Scientist: A glutamine projects from one of the target's helices, with glutamates close by and the antibody's CDR-H3 draped over it. The target is an HPr family phosphocarrier protein from Candidatus Poseidoniia: MAVENLVTVTNPVGLHARPVAQIVELARSLEVVITINKGETVGHGHSTLSMLAMGVVTGDEVVVRATGKDAEIAVQEVLAVLTSREPS

The starting binder is an Fv, numbered sequentially along VH and along VL: VH: EVQLVESGGGLVQPGGSLRLSCVASGFTFRKYNMNWVRQAPGKGLEWLSYIGLIPSLKYYADSVKGRFTISRDNAKNSMYLQMNSLRAEDTAVYYCVRMNTLFNSSGVPRALVSWGQGTLVTVSS VL: DIVMTQSPLSLPVTPGEPASISCRSSQSLLQGKFSFLDWYLQKPGQSPQLLIYLASNRDSGVPDRFSGSGSGTDFTLKISRVEAEDVGVYYCMQALPPYTFGQGTRLEIK

Backbone model:
């Protein structure tokens, strides 16, 4: 199952250490492969370094993609992380 | 059939604490995010808290942040709301709510689709 | 927090006539192609129920006399012909965390 959604990052810290840690934990806890794209730049949900290296900041548009049994739930949770206006 | 049953409401004095529980059945609980919503008597709906699929994914309304703690126990199909430092304005019916996670052609809906019957919390001297 | 403002707050309606409820958000709810705005109805003595999700999609079993429209910050719920069973309080809610409800619109038969 493949699911994707375009999102505007409204998290005030962008794709920084804490949101990245949450996405890594989701990728490890669910039956899913998660990727995030900013244009041609790809971050992999299992890789803290690859996601931090994307340089995603508040206001950027990214595509969240997931494949696997838990793809729908994973995209929903990643969207919550990226669009939350409050730190969790 | 999806069922959500709240419990733990009651009368408590200002400054006191209560723990609400919600027992879920009819779906794979660990795969759904869950919410608490309250409604003061004669007033509108107020979303309070969200708990996601991992322990770090918790969100709170400003009105309860620092006083209320959401948690879940997936082995027991249960969600909890620990309410501390209660105030008169916390008097309300508290609803356990499951969010819809099913994908469809209209996108990834995040709607509040299954609501429990509610449990009444009264904060009074 | 995103503030949701509904109008009117009270809506007396003659049966068979149309009704319209406005909801405005303090910030855009648009994410990609979708506006994350839902509508709920709470009938007297009942728990709330979903009517419309993602601004314009009716939930299963919702009559087609209900329609939602709008994008970004301005949204409208319309009932083409009000029936007695439509009495209750209507809430919009923005579905970007932290979530927020509007104040509610009480629809009554006059």
């Amino acid at each position: 199952m493949a699911v994707e959604n375009l999102v505007t990052v409204t998290n005030p810290v962008g794709l920084h250490a804490r949101p990245v840690a949450q996405i890594v934990e989701l990728a490890r806890s669910l039956e899913v492969v998660i990727t995030i794209n900013k244009g041609e730049t790809v971050g992999h949900g299992h890789s803290t370094l690859s996601m931090l290296a994307m340089g995603v900041v508040t206001g950027d548009e990214v595509v969240v993609r997931a494949t696997g049994k838990d793809a729908e739930i994973a995209v929903q949770e990643v969207l919550a992380v990226l669009t939350s206006r409050e730190p969790s | 059939e999806v069922q959500l049953v709240e419990s733990g409401g009651g009368l408590v004095q200002p400054g006191g604490s209560l723990r609400l529980s919600c027992v879920a059945s009819g779906f794979t609980f660990r795969k759904y995010n869950m919410n608490w919503v309250r409604q003061a008597p004669g007033k509108g709906l107020e979303w309070l808290s969200y708990i996601g699929l991992i322990p770090s994914l918790k969100y709170y309304a400003d009105s309860v942040k620092g006083r209320f703690t959401i948690s879940r126990d997936n082995a027991k199909n249960s969600m909890y709301l620990q309410m501390n430092s209660l105030r008169a304005e916390d008097t309300a019916v508290y609803y356990c709510v499951r969010m819809n996670t099913l994908f469809n052609s209209s996108g990834v809906p995040r709607a509040l689709v299954s609501w429990g019957q509610g449990t009444l919390v009264t904060v009074s001297s | 927090d995103i503030v949701m403002t509904q109008s009117p707050l009270s809506l007396p309606v003659t049966p068979g006539e149309p009704a319209s409820i406005s909801c405005r958000s303090s910030q855009s709810l648009l994410q990609g192609k979708f506006s994350f705005l839902d509508w709920y109805l709470q009938k007297p003595g009942q728990s709330p129920q979903l009517l419309i999700y993602l601004a314009s999609n009716r939930d299963s079993g919702v009559p087609d006399r209900f329609s939602g429209s709008g994008s970004g910050t301005d949204f409208t719920l319309k009932i083409s012909r009000v029936e007695a069973e439509d009495v209750g309080v209507y809430y919009c809610m923005q579905a970007l965390p932290p979530y927020t409800f509007g104040q509610g619109t009480r629809l009554e038969i006059k």

Colleague: That is target Gln76, near Glu72 and Glu77. Every structure and outcome here comes from calculation, with nothing measured. Each variant is compared with the parent, the best design so far.

Scientist: Evaluate isoleucine in place of VH Met99, glycine in place of VH Phe103 and glutamate in place of VL Pro97. On the target, Met99 touches Gln76, Phe103 touches Val3 and Glu72, and Pro97 lies against Ala80 and Ser84, hydrogen bonding to Arg85's backbone.

Colleague: A far worse binder is predicted, with no reliable pose. Losing an aromatic ring or adding an acid near target Glu86 could hurt, but the mutations can't be separated.

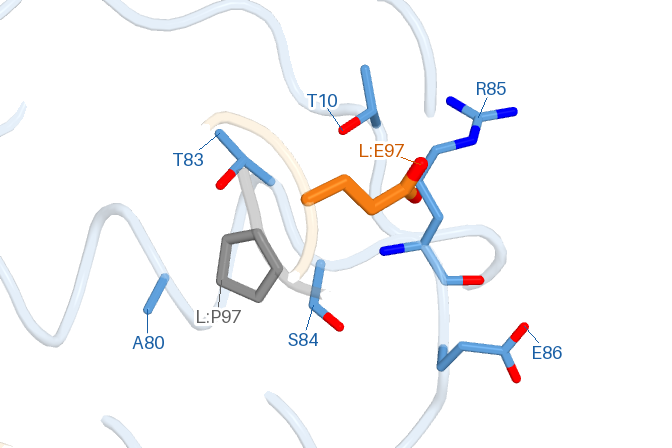
Glutamate in place of VL Pro97, overlaid on the parent's pose near target Ala80, Ser84 and Arg85, with the old side chain gray, the new orange and target residues blue. In every panel, a dashed line is a polar contact in that particular model; some don't hold up in repeat predictions, and the text doesn't count them.

Scientist: Predict the outcome of proline in place of VH Leu53, isoleucine in place of VH Leu57 and serine in place of VH Asn104. Leu53 touches target Leu30, Ile73 and Glu77; Leu57 touches Gln22, Leu26, Glu77 and Val81; Asn104 has no stable contact.

Colleague: Complex formation is predicted to be favoured, making this the parent. Pro53 gives up target Leu30 and a backbone hydrogen bond to Glu77, Ile57 leaves Glu77, and Ser104 stays free. Lost contacts don't explain a gain, though proline may stiffen CDR-H2.

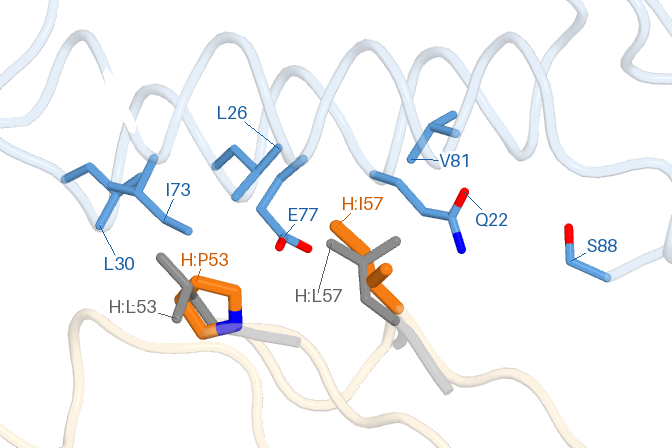
Proline in place of VH Leu53 and isoleucine in place of VH Leu57, near target Leu26, Ile73 and Glu77.

Scientist: Tell me whether isoleucine in place of VH Lys58, which has no lasting target contact, affects binding.

Colleague: It seems to: predicted binding weakens. Ile58 only grazes target Ser88, and CDR-H3 actually gains contacts with Val75 and Gln76, so the cause is unclear.

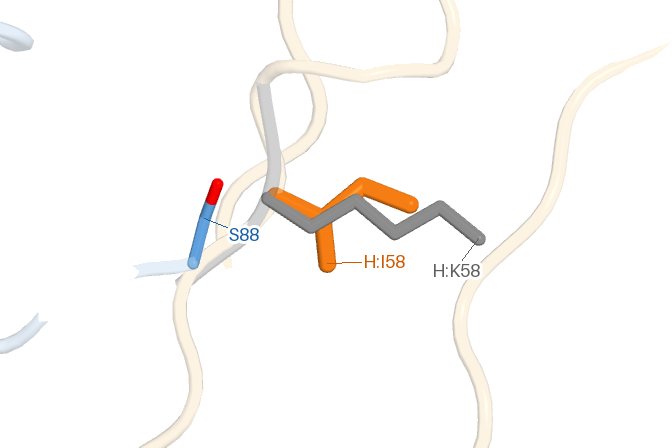
Isoleucine in place of VH Lys58, near target Ser88.

Scientist: Evaluate, in VH, serine in place of Gly52, isoleucine in place of Tyr59 and tryptophan in place of Leu102. Gly52 skims target Glu77 and Leu102 skims Gln76. Tyr59 rests on Ala80 and Ser84, hydrogen bonding to Ala80's backbone.

Colleague: A much worse binder in the prediction, without a dependable pose. Isoleucine can't supply tyrosine's side-chain hydrogen bond, and either enlarged residue might crowd the helix.

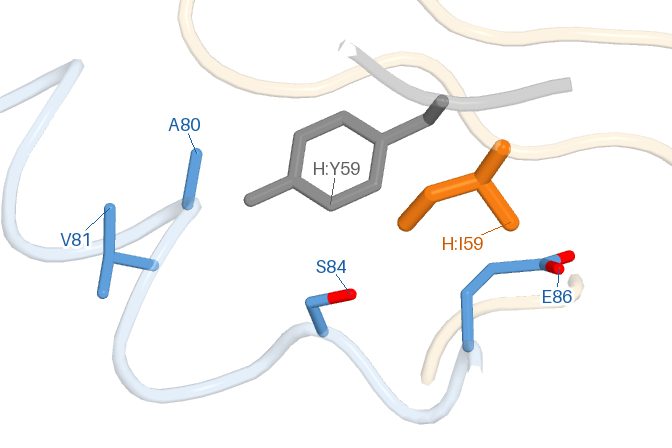
Isoleucine in place of VH Tyr59, near target Ala80 and Ser84.

Scientist: What is predicted for leucine in place of Pro53, isoleucine in place of Lys58 and aspartate in place of Asn100, all in VH? Pro53 contacts target Ile73 and Glu77, Lys58 is free, and Asn100 brushes Gln76.

Colleague: Complex formation is predicted to be disfavoured. Leu53 adds target Leu26, Leu30 and the backbone bond to Glu77, Ile58 grazes Ser88, and Asp100 loses contact. Ile58 alone is already unfavourable in this parent, and an acid may suit these glutamate-rich surroundings poorly.

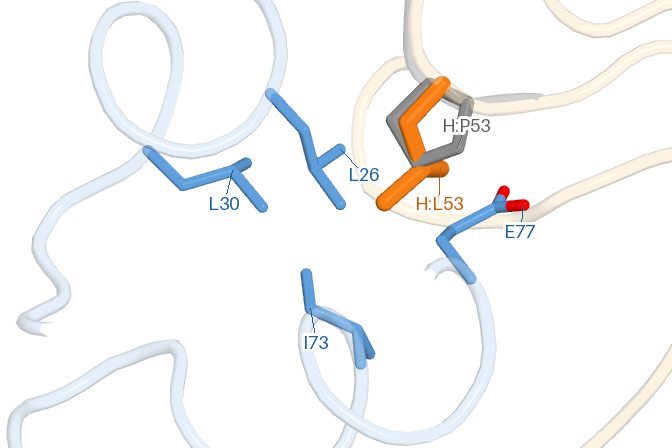
Leucine in place of VH Pro53, near target Leu26, Leu30, Ile73 and Glu77.

Scientist: Does binding change with serine in place of Gly52, tyrosine in place of Pro55 and leucine in place of Phe103, all in VH? Gly52 skims target Glu77, Pro55 is free, and Phe103 now covers Val3, Asn5 and Val75.

Colleague: It seems to: predicted binding weakens greatly, and no convincing pose emerges. Both variants with Ser52 fare this way, so CDR-H2 may need glycine there, although neither isolates it.

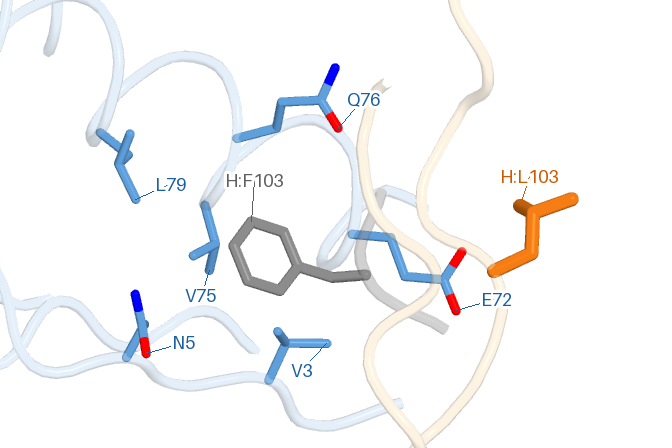
Leucine in place of VH Phe103, overlaid on the parent's pose near target Val3, Asn5 and Val75.

Scientist: Evaluate, in VH, isoleucine in place of Lys58, threonine in place of Val108 and asparagine in place of Arg110. Only Arg110 holds the target, through a salt bridge with Glu72.

Colleague: A better binder is predicted, and it becomes the parent. None of the new residues keeps a target contact, but VH Leu102 gains Ile73. The salt bridge looks dispensable. Since Ile58 alone is unfavourable, the CDR-H3 mutations may help by resettling that loop.

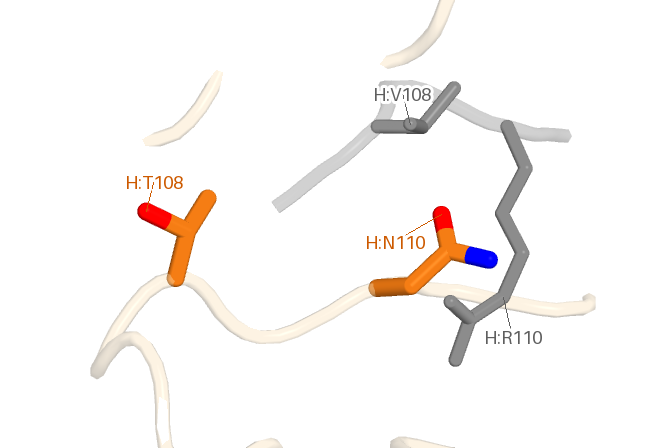
Threonine in place of VH Val108 and asparagine in place of VH Arg110, with the old binder overlaid on the new pose and no target residue near enough to draw.

Scientist: Predict the outcome of glutamine in place of Pro53, glycine in place of Ser56 and valine in place of Ile57, all in VH. Pro53 meets target Glu77, Ser56 hydrogen bonds to Gln22 and Glu25, and Ile57 covers Gln22, Leu26 and Val81.

Colleague: Complex formation is predicted to be strongly disfavoured, with no trustworthy pose. Together these mutations probably loosen CDR-H2, while removing a hydroxyl and shrinking its hydrophobic surface.

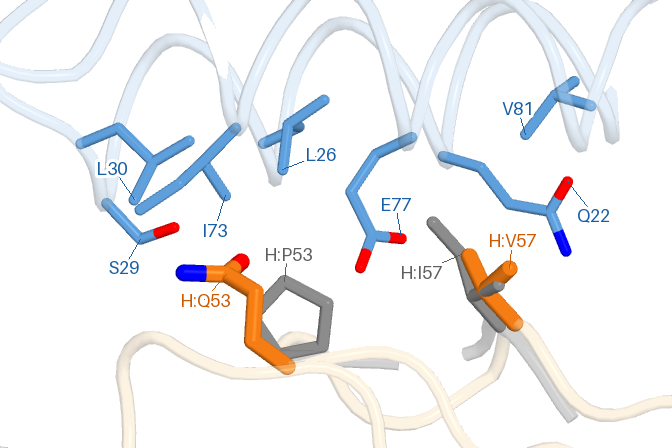
Glutamine in place of VH Pro53 and valine in place of VH Ile57, near target Leu26, Glu77 and Val81.

Scientist: Tell me whether glutamine in place of Arg30, tyrosine in place of Asn33 and glutamine in place of Leu102, all in VH, affect binding. Arg30 brushes target Ser29, Asn33 hydrogen bonds to Glu77, and Leu102 lies on Glu72 and Ile73.

Colleague: They seem to: predicted binding falls sharply, leaving the pose uncertain. Tyrosine may be too large for asparagine's spot, and glutamine is a poorer partner for target Ile73.

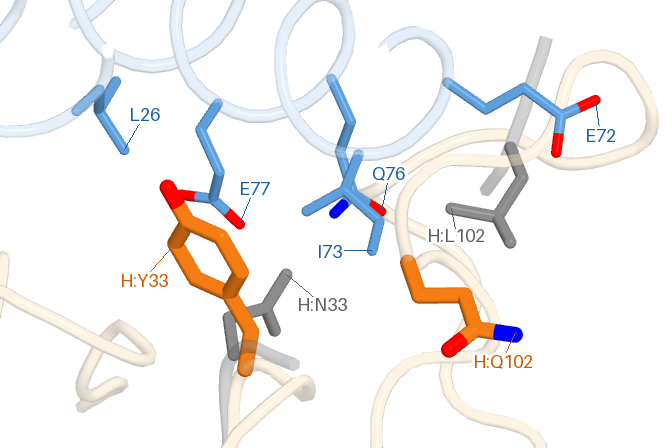
Tyrosine in place of VH Asn33 and glutamine in place of VH Leu102, overlaid on the parent's pose near target Ile73 and Glu77.

Scientist: Evaluate isoleucine in place of VH Thr101, whose backbone hydrogen bonds to target Gln76.

Colleague: A better binder by prediction, so it is carried forward. The backbone bond stays and no new packing appears, leaving the gain unexplained. Isoleucine keeps threonine's branched shape while being more hydrophobic, which may steady the loop.

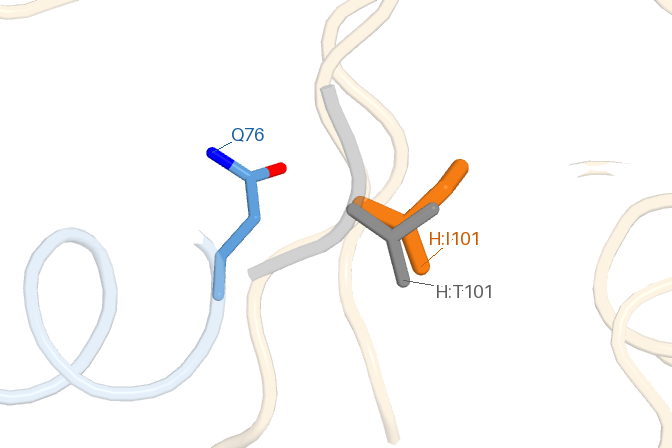
Isoleucine in place of VH Thr101, near target Gln76.

Scientist: What is expected from valine in place of VH Ile54, asparagine in place of VH Ile101 and asparagine in place of VL Phe36? Ile54 covers target Gln22, Glu25 and Leu26, Ile101 bonds to Gln76, and Phe36 sits on Leu79.

Colleague: Complex formation is predicted to be heavily disfavoured. Val54 loses target Gln22 and Asn36 loses Leu79. Asn101 touches Glu72 and Ile73 and bonds to Gln76, but that apparently can't offset the reduced hydrophobic cover.

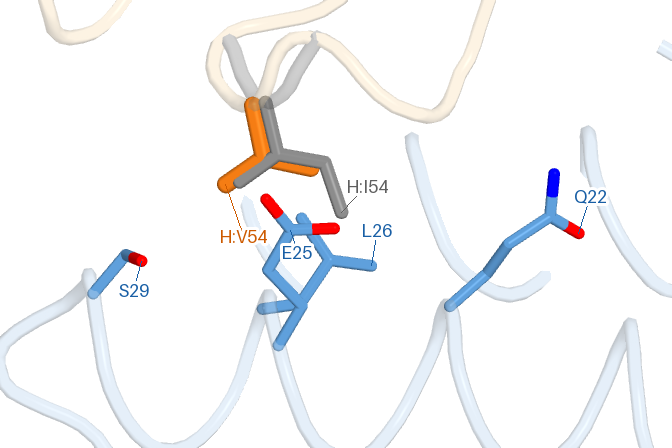
Valine in place of VH Ile54, near target Gln22, Glu25 and Leu26.

Scientist: Is binding affected by arginine in place of Tyr32, threonine in place of Ile54 and phenylalanine in place of Asn100, all in VH? Tyr32 leans on target Ile73, Ile54 covers Gln22, Glu25 and Leu26, and Asn100 now hydrogen bonds to Gln76.

Colleague: It seems so: predicted binding weakens. Arg32 hardly reaches target Ile73, and Thr54, like valine, misses Gln22, suggesting that length matters there. Phe100 presses against Ile73 and Gln76 but lacks the amide for the hydrogen bond.

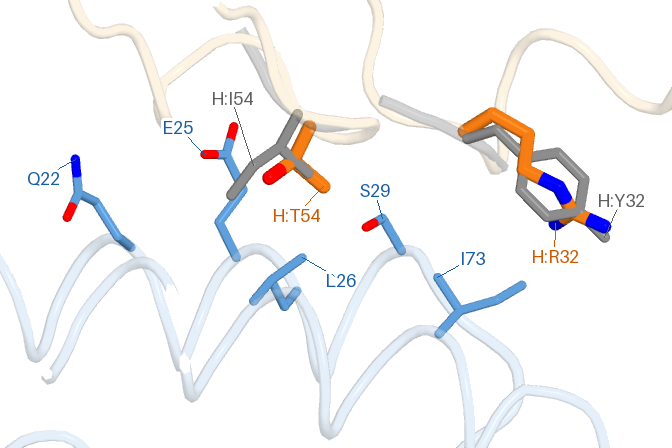
Arginine in place of VH Tyr32 and threonine in place of VH Ile54, near target Gln22, Leu26 and Ile73.

Scientist: Evaluate aspartate alone in place of VH Asn100, that hydrogen-bond partner of target Gln76.

Colleague: A far worse binder is predicted. Asp100 holds no contact, and VH Ile101 also loses its bond to Gln76. Aspartate has nearly the same shape, so the likely causes are the missing hydrogen-bond donor and a negative charge near target Glu77.

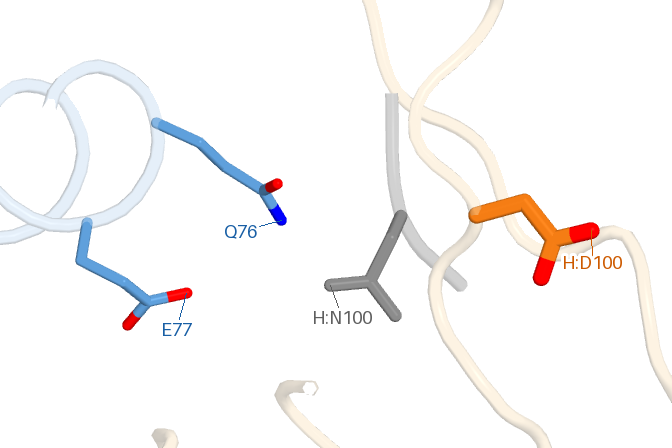
Aspartate in place of VH Asn100, near target Gln76 and Glu77.

Scientist: Predict the outcome of leucine in place of VH Ile58, histidine in place of VL Phe34 and isoleucine in place of VL Ala95. Ile58's backbone now bonds to target Ser88, Phe34 grazes Asn5, and Ala95 has no target contact.

Colleague: Complex formation is predicted to be favoured, giving a new parent. Leu58 only brushes target Ser88, His34 still grazes Asn5, and Ile95 stays clear. The benefit may be indirect: VH Tyr59 gains packing on Ala80, VL Gln31 reaches Val7, and VL Pro97 bonds to Arg85's backbone.

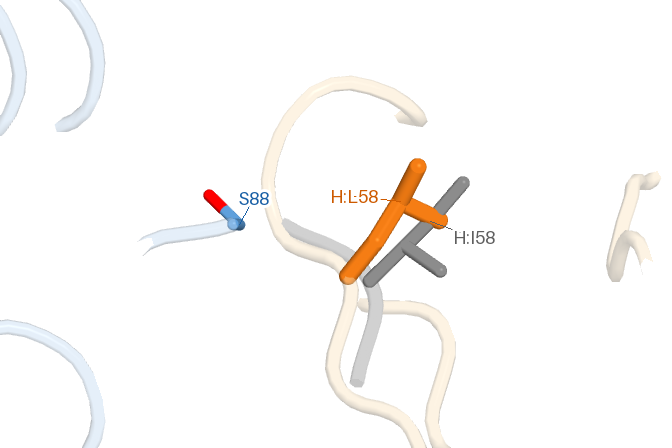
Leucine in place of VH Ile58, near target Ser88.

Scientist: Tell me whether phenylalanine in place of VH Tyr32, arginine in place of VH Tyr59 and serine in place of VL Phe36 affect binding. These rings meet target Ile73, Ala80 with Ser84, and Leu79, respectively.

Colleague: They seem to: predicted binding drops steeply. Phe32 and Ser36 lose their contacts. Arg59 bonds to target Ser84 and touches Ser88, but abandons Ala80. Uncovering these hydrophobic helix residues probably costs more than the new bond returns.

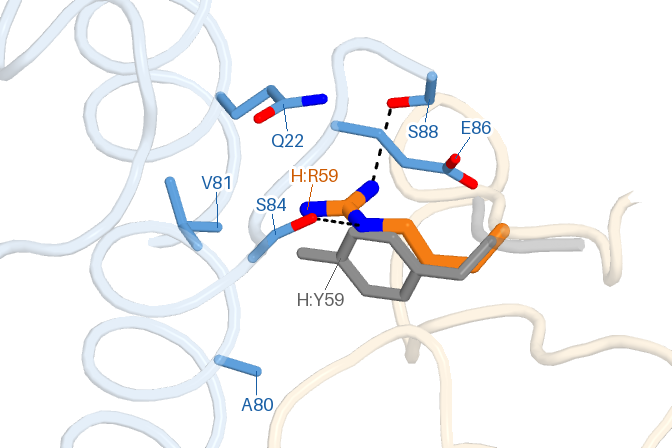
Arginine in place of VH Tyr59, near target Ala80, Ser84 and Ser88.

Scientist: Evaluate isoleucine in place of VH Leu58, aspartate in place of VH Asn100 and alanine in place of VL Asp59. Leu58 brushes target Ser88, Asn100 bonds to Gln76, and Asp59 is free.

Colleague: A much worse binder is expected. Ile58 regains its backbone bond to target Ser88 and Ala59 touches nothing, while Asp100 and VH Ile101 both release Gln76. This echoes aspartate alone, making it the likeliest cause.

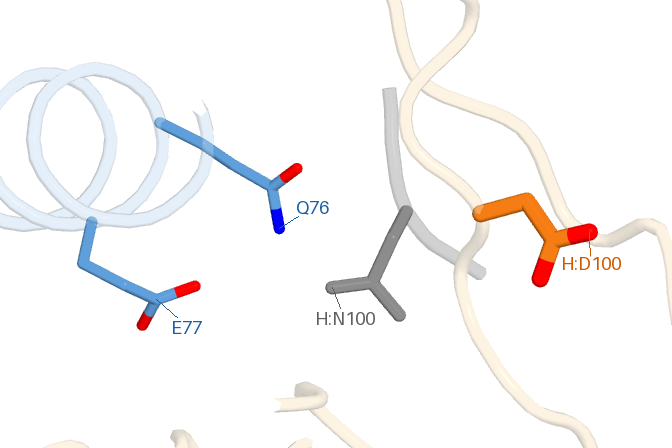
Aspartate in place of VH Asn100, beside target Gln76 and Glu77.

Scientist: Predict the outcome of lysine in place of VH Leu58, which just brushes target Ser88.

Colleague: It is predicted to leave complex formation about unaffected, so the parent stands. Lys58 brushes Ser88 too, and this peripheral position apparently accepts either side chain.

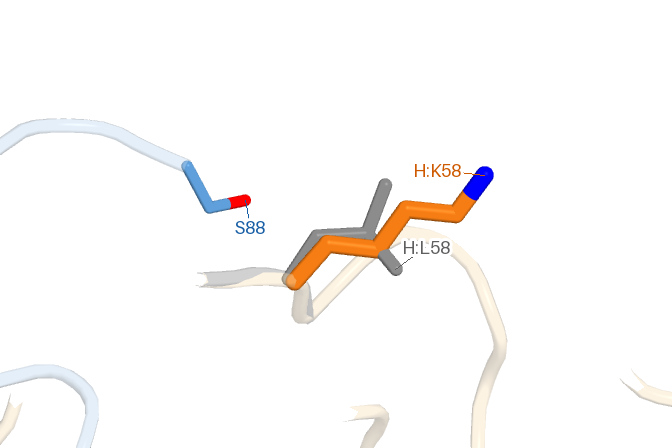
Lysine in place of VH Leu58, near target Ser88.

Scientist: Which design is best overall?

Colleague: The standing parent, predicted to bind far better than the start, with a confidently modelled interface. It carries VH Pro53, Ile57, Leu58, Ile101, Ser104, Thr108 and Asn110, plus VL His34 and Ile95: VH: EVQLVESGGGLVQPGGSLRLSCVASGFTFRKYNMNWVRQAPGKGLEWLSYIGPIPSILYYADSVKGRFTISRDNAKNSMYLQMNSLRAEDTAVYYCVRMNILFSSSGTPNALVSWGQGTLVTVSS VL: DIVMTQSPLSLPVTPGEPASISCRSSQSLLQGKHSFLDWYLQKPGQSPQLLIYLASNRDSGVPDRFSGSGSGTDFTLKISRVEAEDVGVYYCMQILPPYTFGQGTRLEIK

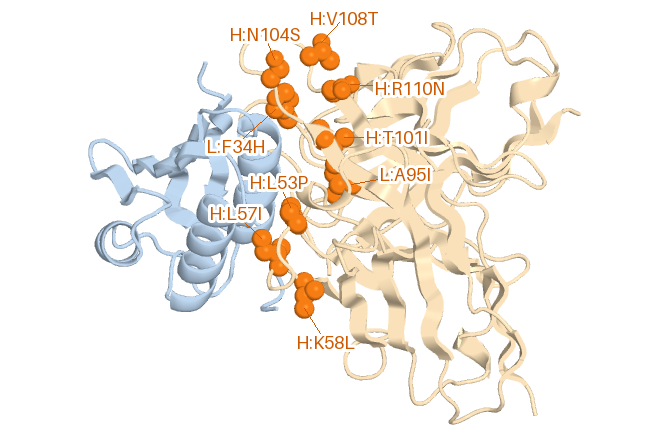
The whole final complex, target pale blue and binder pale orange, with side chains that differ from the start as orange spheres.

Scientist: So what does this target want?

Colleague: The predictions favour neutral hydrogen-bond partners for target Gln76 and Glu77: VH Asn100 and the Ile101 backbone for the former, VH Asn33 and Tyr50 for the latter. Asparagine at VH 100 and isoleucine at VH 101 each have single-mutation support.

Around them, the predictions favour hydrophobic cover: VH Tyr32 and Leu102 on target Ile73, VH Ile54 and Ile57 across Gln22, Leu26 and Val81, VH Tyr59 on Ala80, and VL Phe36 on Leu79. That evidence comes from combined mutations, as does the case for VH Gly52 and Pro53.

Avoid aspartate at VH 100 above all, and be wary of smaller or more polar residues in that hydrophobic cover. Added contacts alone don't guarantee better predicted binding.